Interviewer: The target is a DUF59 domain-containing protein from Chloroflexota.

Target sequence: MDRDQLQKDVIKRLQSVIDPETGVDIVRMRLIQDITIDDEGNICYVFKPSSPLCPIAVPLALSIMRAISEVPGIMRQKIEVKEYSQAEALTELLQNLFKI

Starting antibody Fv, numbered sequentially along each chain: VH: DVQLQESGPSLVKPSQTLSLTCSVTGDSVTNEKWSWIRKFPGNRLEYMGYVDYDGDTYYNPSLKSRISITRDTSKNQYYLDLNSVTTEDTATYYCANLPGAYWGQGTLVTVSA VL: DIVLTQSPATLSVTPGNSVSLSCRASQSISIFFHWYQQKSHESPRLLIKYASYLVSGIPSRFSGSGSGTDFTLSINSVETEDFGMYFCQQPLSKPRTFGGGTKLEIK

Modelled complex:
């Protein structure tokens, strides 16, 4: 597996995720941080909403997770939500909604 | 398939410690967050607490000084200890994973002199 | 604590008819909301997670809707196996809390 190419593919796919309030992609907005990908296609990353009270954090997080899941070579995601008033609840939602 | 089974005494005297075991099969106890929930007479449900992936715990404030949840990864079990029980602790006790997808069958514990 | 208020307390229905069960939260909980069913002598069974997501293996006659403070469980064409207790639950704020339940019984 070419991890450098896979990371480029992930970032390219995330550029298609647009924050509907700003009209700007979430990569330019720096909402995704600390991306790491291992040799098995497991990705870890941090989602940081634009504010602790972001009203669209739930639907935006779902869009991000879906976008990353569509990148060929990604097997599993470990997502941590930070700097959000309901970070623990949203992290749990993201883990449980798509858990097999 | 994941299965949970509660075990422990059905009768406990006031002021004693209620101790229950949940045996987990089909998954490792370290792969989920695991909770205890109880149902009182009259159909009221109370979320008691949970243990997370790292062994850290959360306890309902109504129980905070009386409750302990622990786990034994080698036996694939987790436990409830509830200290200083009264007749008001009479309930059916359930173990469940935190999302609520898997539940044990429940065990009725009666607190009576 | 977030209080979940279920109504009605008891709902009588003839099999084949459709029903709706209501749950209201004391403050907004977005979609952080679940529905459980509990039949006599059984453990609770998760029906709907996060307000509207049907759990795998649950019949499609069950559906959930709502966001914020007002949530509804709908059962189209109630079957005899559907009678029992229904509980709502919120996983957003600690302590996690349950509603008081709605008993669905045969008319």
């Amino acid at each position: 597996m070419d991890r450098d190419q896979l990371q480029k593919d992930v970032i390219k796919r995330l550029q298609s995720v647009i924050d509907p309030e700003t009209g700007v992609d979430i990569v330019r907005m720096r909402l995704i941080q600390d991306i790491t990908i291992d040799d098995e296609g497991n990705i870890c990353y941090v989602f940081k909403p634009s504010s602790p009270l972001c009203p669209i954090a739930v639907p935006l997080a779902l869009s991000i997770m879906r976008a990353i899941s569509e990148v060929p070579g990604i097997m599993r995601q470990k997502i941590e939500v930070k700097e959000y008033s309901q970070a623990e609840a949203l992290t749990e939602l993201l883990q449980n909604l798509f858990k097999i | 398939d994941v299965q949970l089974q509660e075990s422990g005494p059905s009768l406990v005297k006031p002021s004693q410690t209620l101790s229950l075991t949940c045996s987990v099969t089909g998954d490792s106890v370290t792969n989920e967050k695991w909770s205890w929930i109880r149902k009182f007479p009259g159909n009221r449900l109370e979320y008691m607490g949970y243990v997370d992936y790292d062994g850290d715990t959360y306890y309902n404030p109504s129980l905070k000084s009386r409750i302990s949840i622990t786990r034994d990864t080698s036996k694939n079990q987790y436990y409830l200890d509830l200290n200083s029980v009264t007749t008001e602790d009479t309930a059916t006790y359930y173990c469940a994973n935190l999302p609520g997808a898997y539940w044990g069958q429940g065990t009725l514990v009666t607190v009576s002199a | 604590d977030i209080v979940l208020t279920q109504s009605p307390a008891t709902l009588s229905v003839t099999p084949g008819n459709s029903v709706s069960l209501s749950c209201r939260a004391s403050q907004s909980i977005s979609i952080f909301f679940h529905w459980y069913q509990q039949k006599s002598h059984e453990s609770p069974r998760l029906l709907i997670k996060y307000a509207s997501y049907l759990v795998s293996g649950i019949p499609s006659r069950f559906s959930g809707s709502g966001s914020g403070t007002d949530f509804t469980l709908s059962i189209n064409s109630v079957e005899t196996e559907d009678f029992g207790m229904y509980f709502c639950q919120q996983p957003l704020s600690k302590p996690r809390t349950f509603g008081g339940g709605t008993k669905l019984e045969i008319k």

Designer: The structures and outcomes here are computed predictions, plausible but unconfirmed by measurement.

Interviewer: How does heavy Leu98Ile/light Arg96Val fare?

Designer: It ranks far below the starting design, with no reliable pose. Heavy Leu98 in CDR-H3 only grazes target Glu92, while light Arg96 in CDR-L3 forms a salt bridge with it. Valine cannot pair with that charge, a likely cost, though the mutations are not separated.

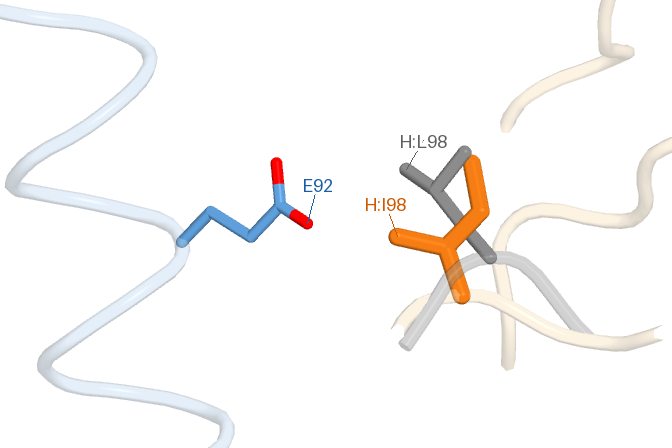
Heavy Leu98Ile laid onto the earlier pose near target Glu92, with the old side chain gray, the new orange and the target blue. Each close-up shows one of several predicted models, with close polar atoms joined by dashes; only those that persist from model to model count as bonds in the text.

Interviewer: What about light Tyr50Trp?

Designer: Predicted affinity decreases. This CDR-L2 tyrosine packs against target Leu93, and with tryptophan the model finds no dependable pose. The larger ring may not fit against the helix.

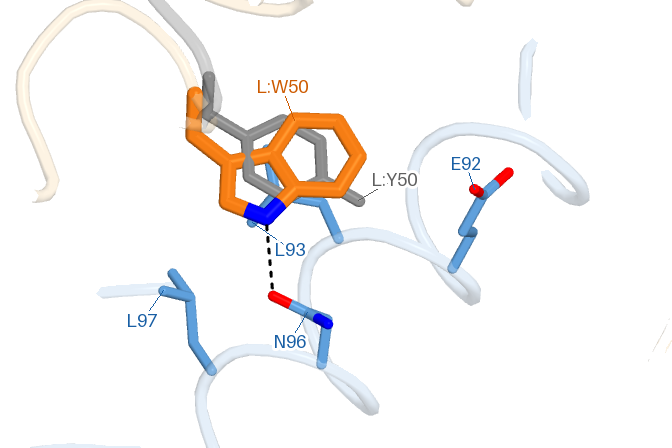
Light Tyr50Trp with target Glu92, Leu93, Asn96 and Leu97.

Interviewer: And light Leu92Ile?

Designer: That is a large predicted loss. Leucine in CDR-L3 rests against Gln86 in a target loop, while the isoleucine candidate has no convincing placement. The two are isomers, so shape may matter, but the contacts don't explain so steep a drop.

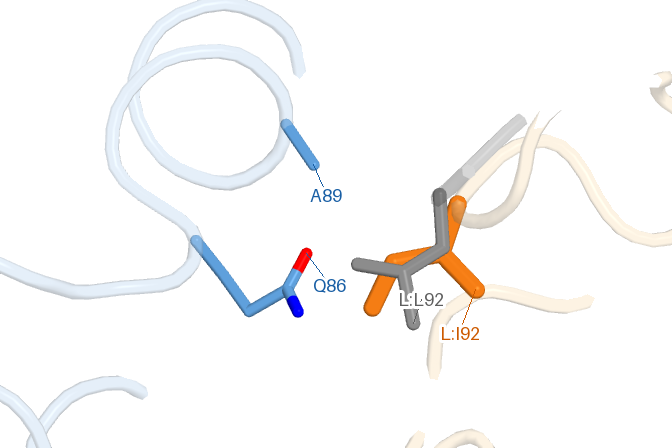
Light Leu92Ile with target Gln86 and Ala89.

Interviewer: What happens with light Ser30Asn/Ser52Asp?

Designer: The candidate scores far below the parent sequence and its pose is uncertain. Ser30 in CDR-L1 just brushes target Val58, and Ser52 in CDR-L2 makes no lasting contact. Such sparse contacts leave the result unexplained.

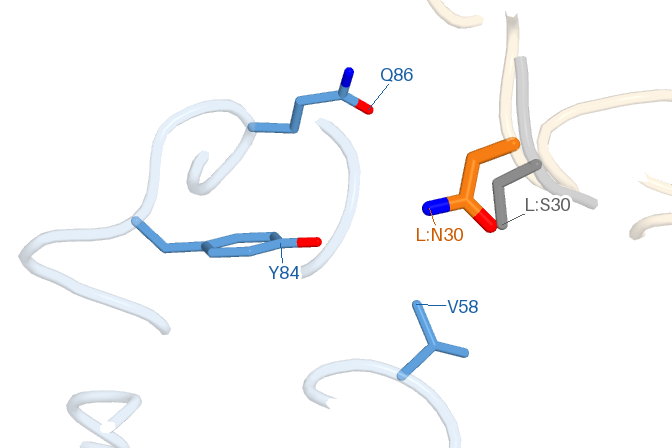
Light Ser30Asn with target Val58, Tyr84 and Gln86.

Interviewer: How about light Leu92Arg/Lys94Phe?

Designer: It ranks much lower, without a trustworthy pose. Leu92 packs on target Gln86, and Lys94, also in CDR-L3, pairs with target Glu88. Arginine puts charge at a packing position and phenylalanine removes it from a salt bridge; either could hurt.

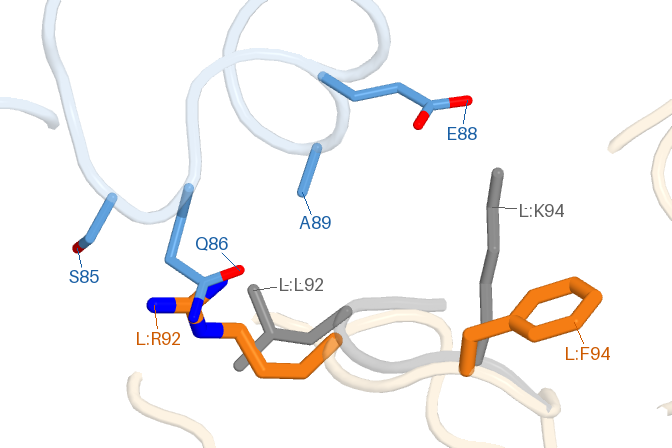
Light Leu92Arg/Lys94Phe laid onto the earlier pose near target Ser85, Gln86, Glu88 and Ala89.

Interviewer: What does light Tyr53Trp/Leu92Ile do?

Designer: Predicted affinity decreases sharply. In the parent sequence, Tyr53 in CDR-L2 lies against target Leu97 and Leu92 against target Gln86; the candidate has no settled pose. Leu92Ile is very costly alone, so this says little about the tryptophan.

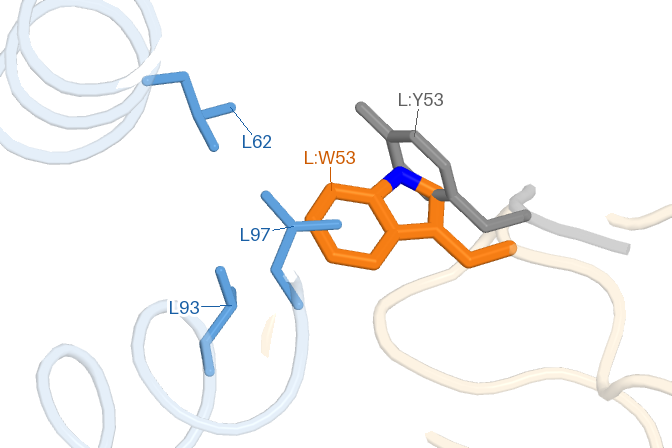
Light Tyr53Trp with target Leu62, Leu93 and Leu97.

Interviewer: And heavy Glu32Asp/light Tyr53Asp?

Designer: It ranks far worse, with no credible placement. Heavy Glu32 in CDR-H1 hardly reaches target Lys99, whereas light Tyr53 covers target Leu97. A short, charged aspartate is a poor partner for leucine, though this pair cannot assign the blame.

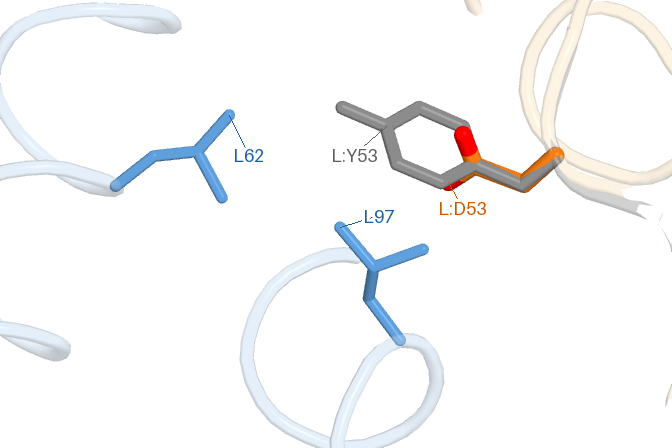
Light Tyr53Asp laid onto the earlier pose near target Leu62 and Leu97.

Interviewer: What comes of light Ser30Gln/Phe32Tyr?

Designer: It ranks better and becomes the parent sequence. Where Ser30 skimmed target Val58, the longer glutamine hydrogen-bonds to target Gln86. Tyr32, also in CDR-L1, keeps phenylalanine's packing on target Val58, Ala89, Leu90 and Leu93 while adding a hydroxyl. Either mutation, or both, could be responsible.

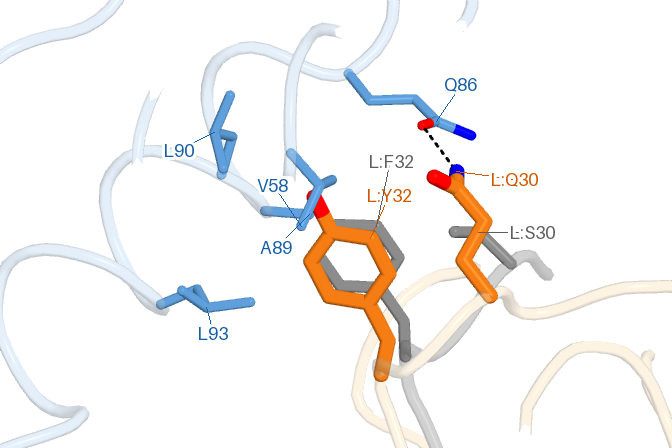
Light Ser30Gln/Phe32Tyr with target Val58, Gln86, Ala89, Leu90 and Leu93.

Interviewer: How does light Val55Glu compare?

Designer: Predicted affinity increases, so it is carried forward too. Neither valine nor glutamate at this CDR-L2 position touches the target consistently, so the contacts offer no explanation.

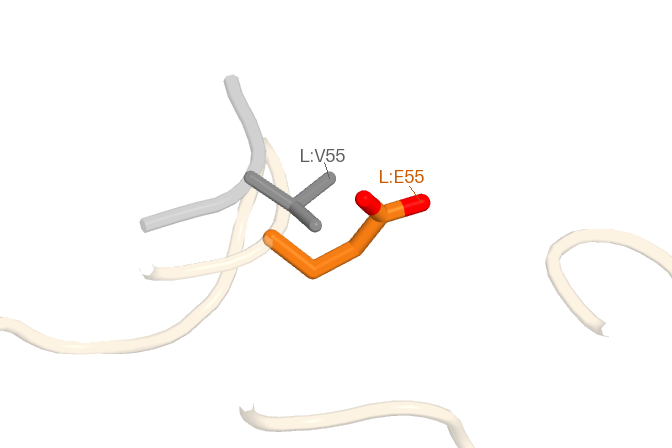
Light Val55Glu, with no target residue close enough to draw.

Interviewer: What about heavy Tyr53Leu/light Leu92Val?

Designer: This scores below the parent sequence. Heavy Tyr53 in CDR-H2 has a marginal contact with target Gln95, which leucine does not maintain. Light Val92 packs on target Ala89 instead of Gln86. Both side chains shrink, and either lost contact might matter.

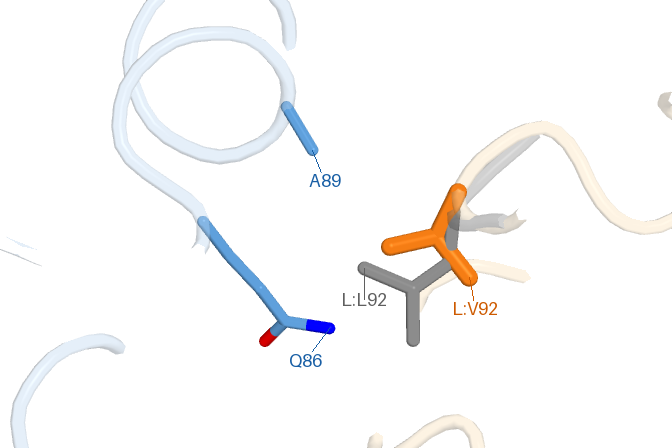
Light Leu92Val with target Gln86 and Ala89.

Interviewer: And heavy Pro99Leu?

Designer: A predicted gain, and it joins the parent sequence. By this stage the CDR-H3 proline only brushes target Asn96. Leucine packs against it, and light Tyr50 gains a hydrogen bond to the same residue. The longer nonpolar side chain may help seat that helix between the two chains.

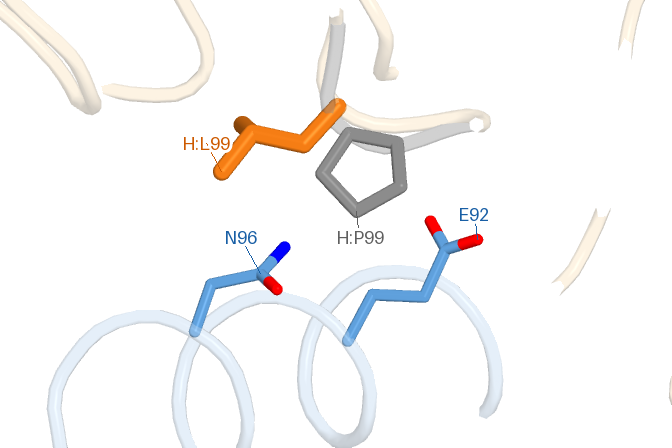
Heavy Pro99Leu with target Glu92 and Asn96.

Interviewer: How does heavy Lys33His/light Leu92Tyr do?

Designer: It ranks far lower and lacks a reliable pose. Heavy Lys33 in CDR-H1 forms salt bridges with target Glu88 and Glu92, which a shorter, mostly neutral histidine would struggle to keep. Tyrosine also adds bulk where light Leu92 meets target Gln86, so the cause is unresolved.

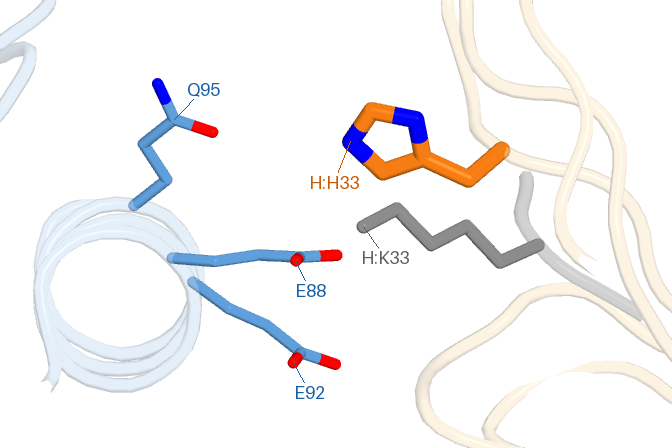
Heavy Lys33His with target Glu88, Glu92 and Gln95.

Interviewer: What about light Tyr53Asp by itself?

Designer: The predicted loss is large, and the pose becomes uncertain. Aspartate replaces the ring lying on target Leu97, which suggests that this hydrophobic spot needs a broad, uncharged partner.

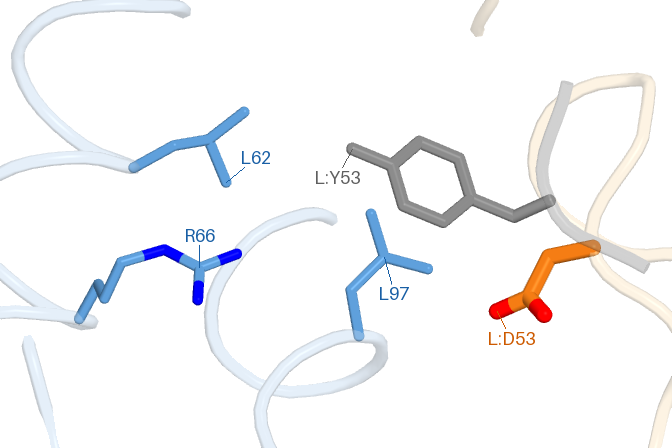
Light Tyr53Asp with target Leu62, Arg66 and Leu97.

Interviewer: What happens with heavy Leu99Tyr?

Designer: It scores far below the parent sequence. Tyrosine keeps leucine's packing on target Asn96, adds packing on Glu92 and hydrogen-bonds to Gln95. But light Tyr50 loses its hydrogen bond to Asn96, and light Tyr32 loses one to the target Leu90 backbone. Light Lys49 trades its bond to the Asn96 backbone for side-chain bonding and packing. The ring seems to win local contacts by disturbing the light chain's fit.

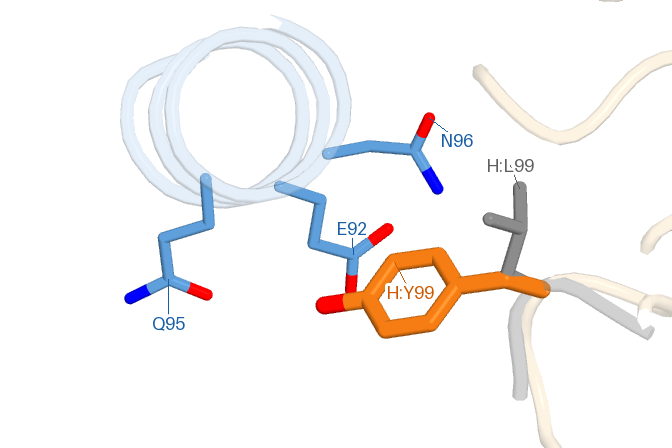
Heavy Leu99Tyr with target Glu92, Gln95 and Asn96.

Interviewer: And light Ile31Tyr?

Designer: Predicted affinity decreases greatly. Isoleucine in CDR-L1 packs on target Val58 and Leu93, whereas tyrosine holds no steady contact. Heavy Lys33's salt bridge to target Glu88 also disappears, as does light Tyr32's bond to the Leu90 backbone. The ring is probably too large for this spot.

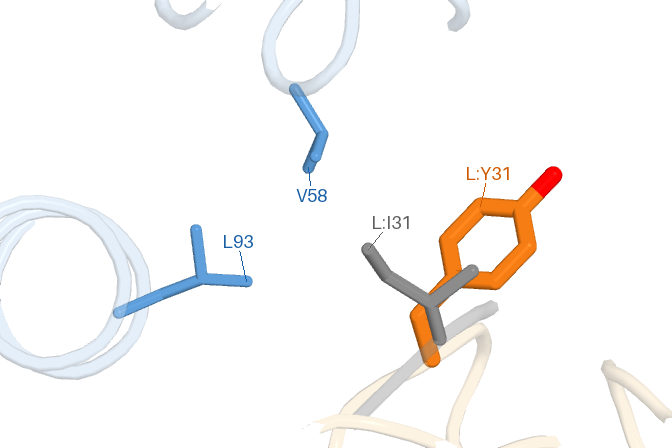
Light Ile31Tyr with target Val58 and Leu93.

Interviewer: What does heavy Leu99Met give?

Designer: It ranks lower. Methionine still packs on target Asn96, but light Tyr50's hydrogen bond to that residue is lost. Of proline, leucine, tyrosine and methionine, only leucine comes with that bond, hinting that its shape supports the neighboring contact.

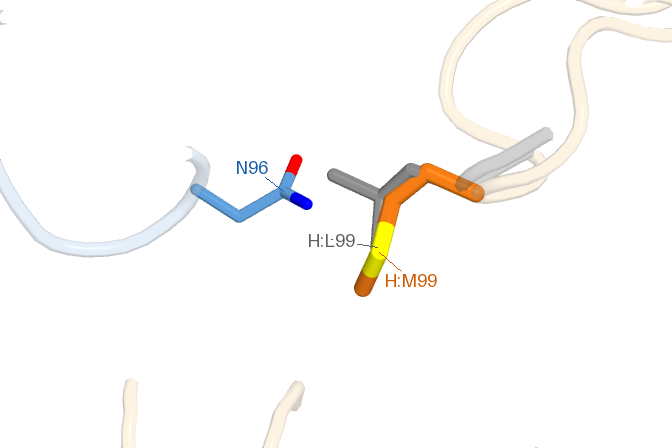
Heavy Leu99Met with target Asn96.

Interviewer: Which design is best overall?

Designer: The one carrying heavy Pro99Leu and light Ser30Gln/Phe32Tyr/Val55Glu. It ranks far above the start, with moderate confidence in its predicted interface.

Final sequence: VH: DVQLQESGPSLVKPSQTLSLTCSVTGDSVTNEKWSWIRKFPGNRLEYMGYVDYDGDTYYNPSLKSRISITRDTSKNQYYLDLNSVTTEDTATYYCANLLGAYWGQGTLVTVSA VL: DIVLTQSPATLSVTPGNSVSLSCRASQSIQIYFHWYQQKSHESPRLLIKYASYLESGIPSRFSGSGSGTDFTLSINSVETEDFGMYFCQQPLSKPRTFGGGTKLEIK

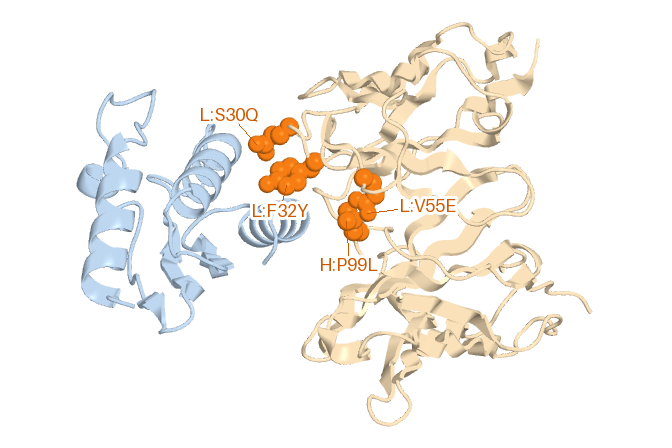
The final complex, with the target pale blue, the binder pale orange and the side chains that differ from the start as orange spheres.

Interviewer: What does this target want from a binder?

Designer: The predictions favor close-fitting cover for its hydrophobic helical surface: compact light Ile31 on Val58 and Leu93, aromatic light Tyr32 across those residues plus Ala89 and Leu90, and light Tyr50 and Tyr53 toward Leu93 and Leu97. Target Glu88 and Glu92 are met by positive charges from heavy Lys33 and light Lys94 and Arg96, with heavy Tyr50 hydrogen-bonding to Glu88.

At target Asn96, they favor heavy Leu99 for packing, alongside hydrogen bonds from light Tyr50 and the framework residue light Lys49. Target Gln86 is served by light Gln30's amide and light Leu92's packing. Light Glu55 is favored for reasons that remain unclear.

They disfavor larger rings at light 31, light 50 and heavy 99, and aspartate at light 53. Every candidate that replaces light Leu92 or removes a salt-bridging charge ranks worse, although most carry another mutation too. Extra contacts at one position appear to help only when the surrounding ones survive.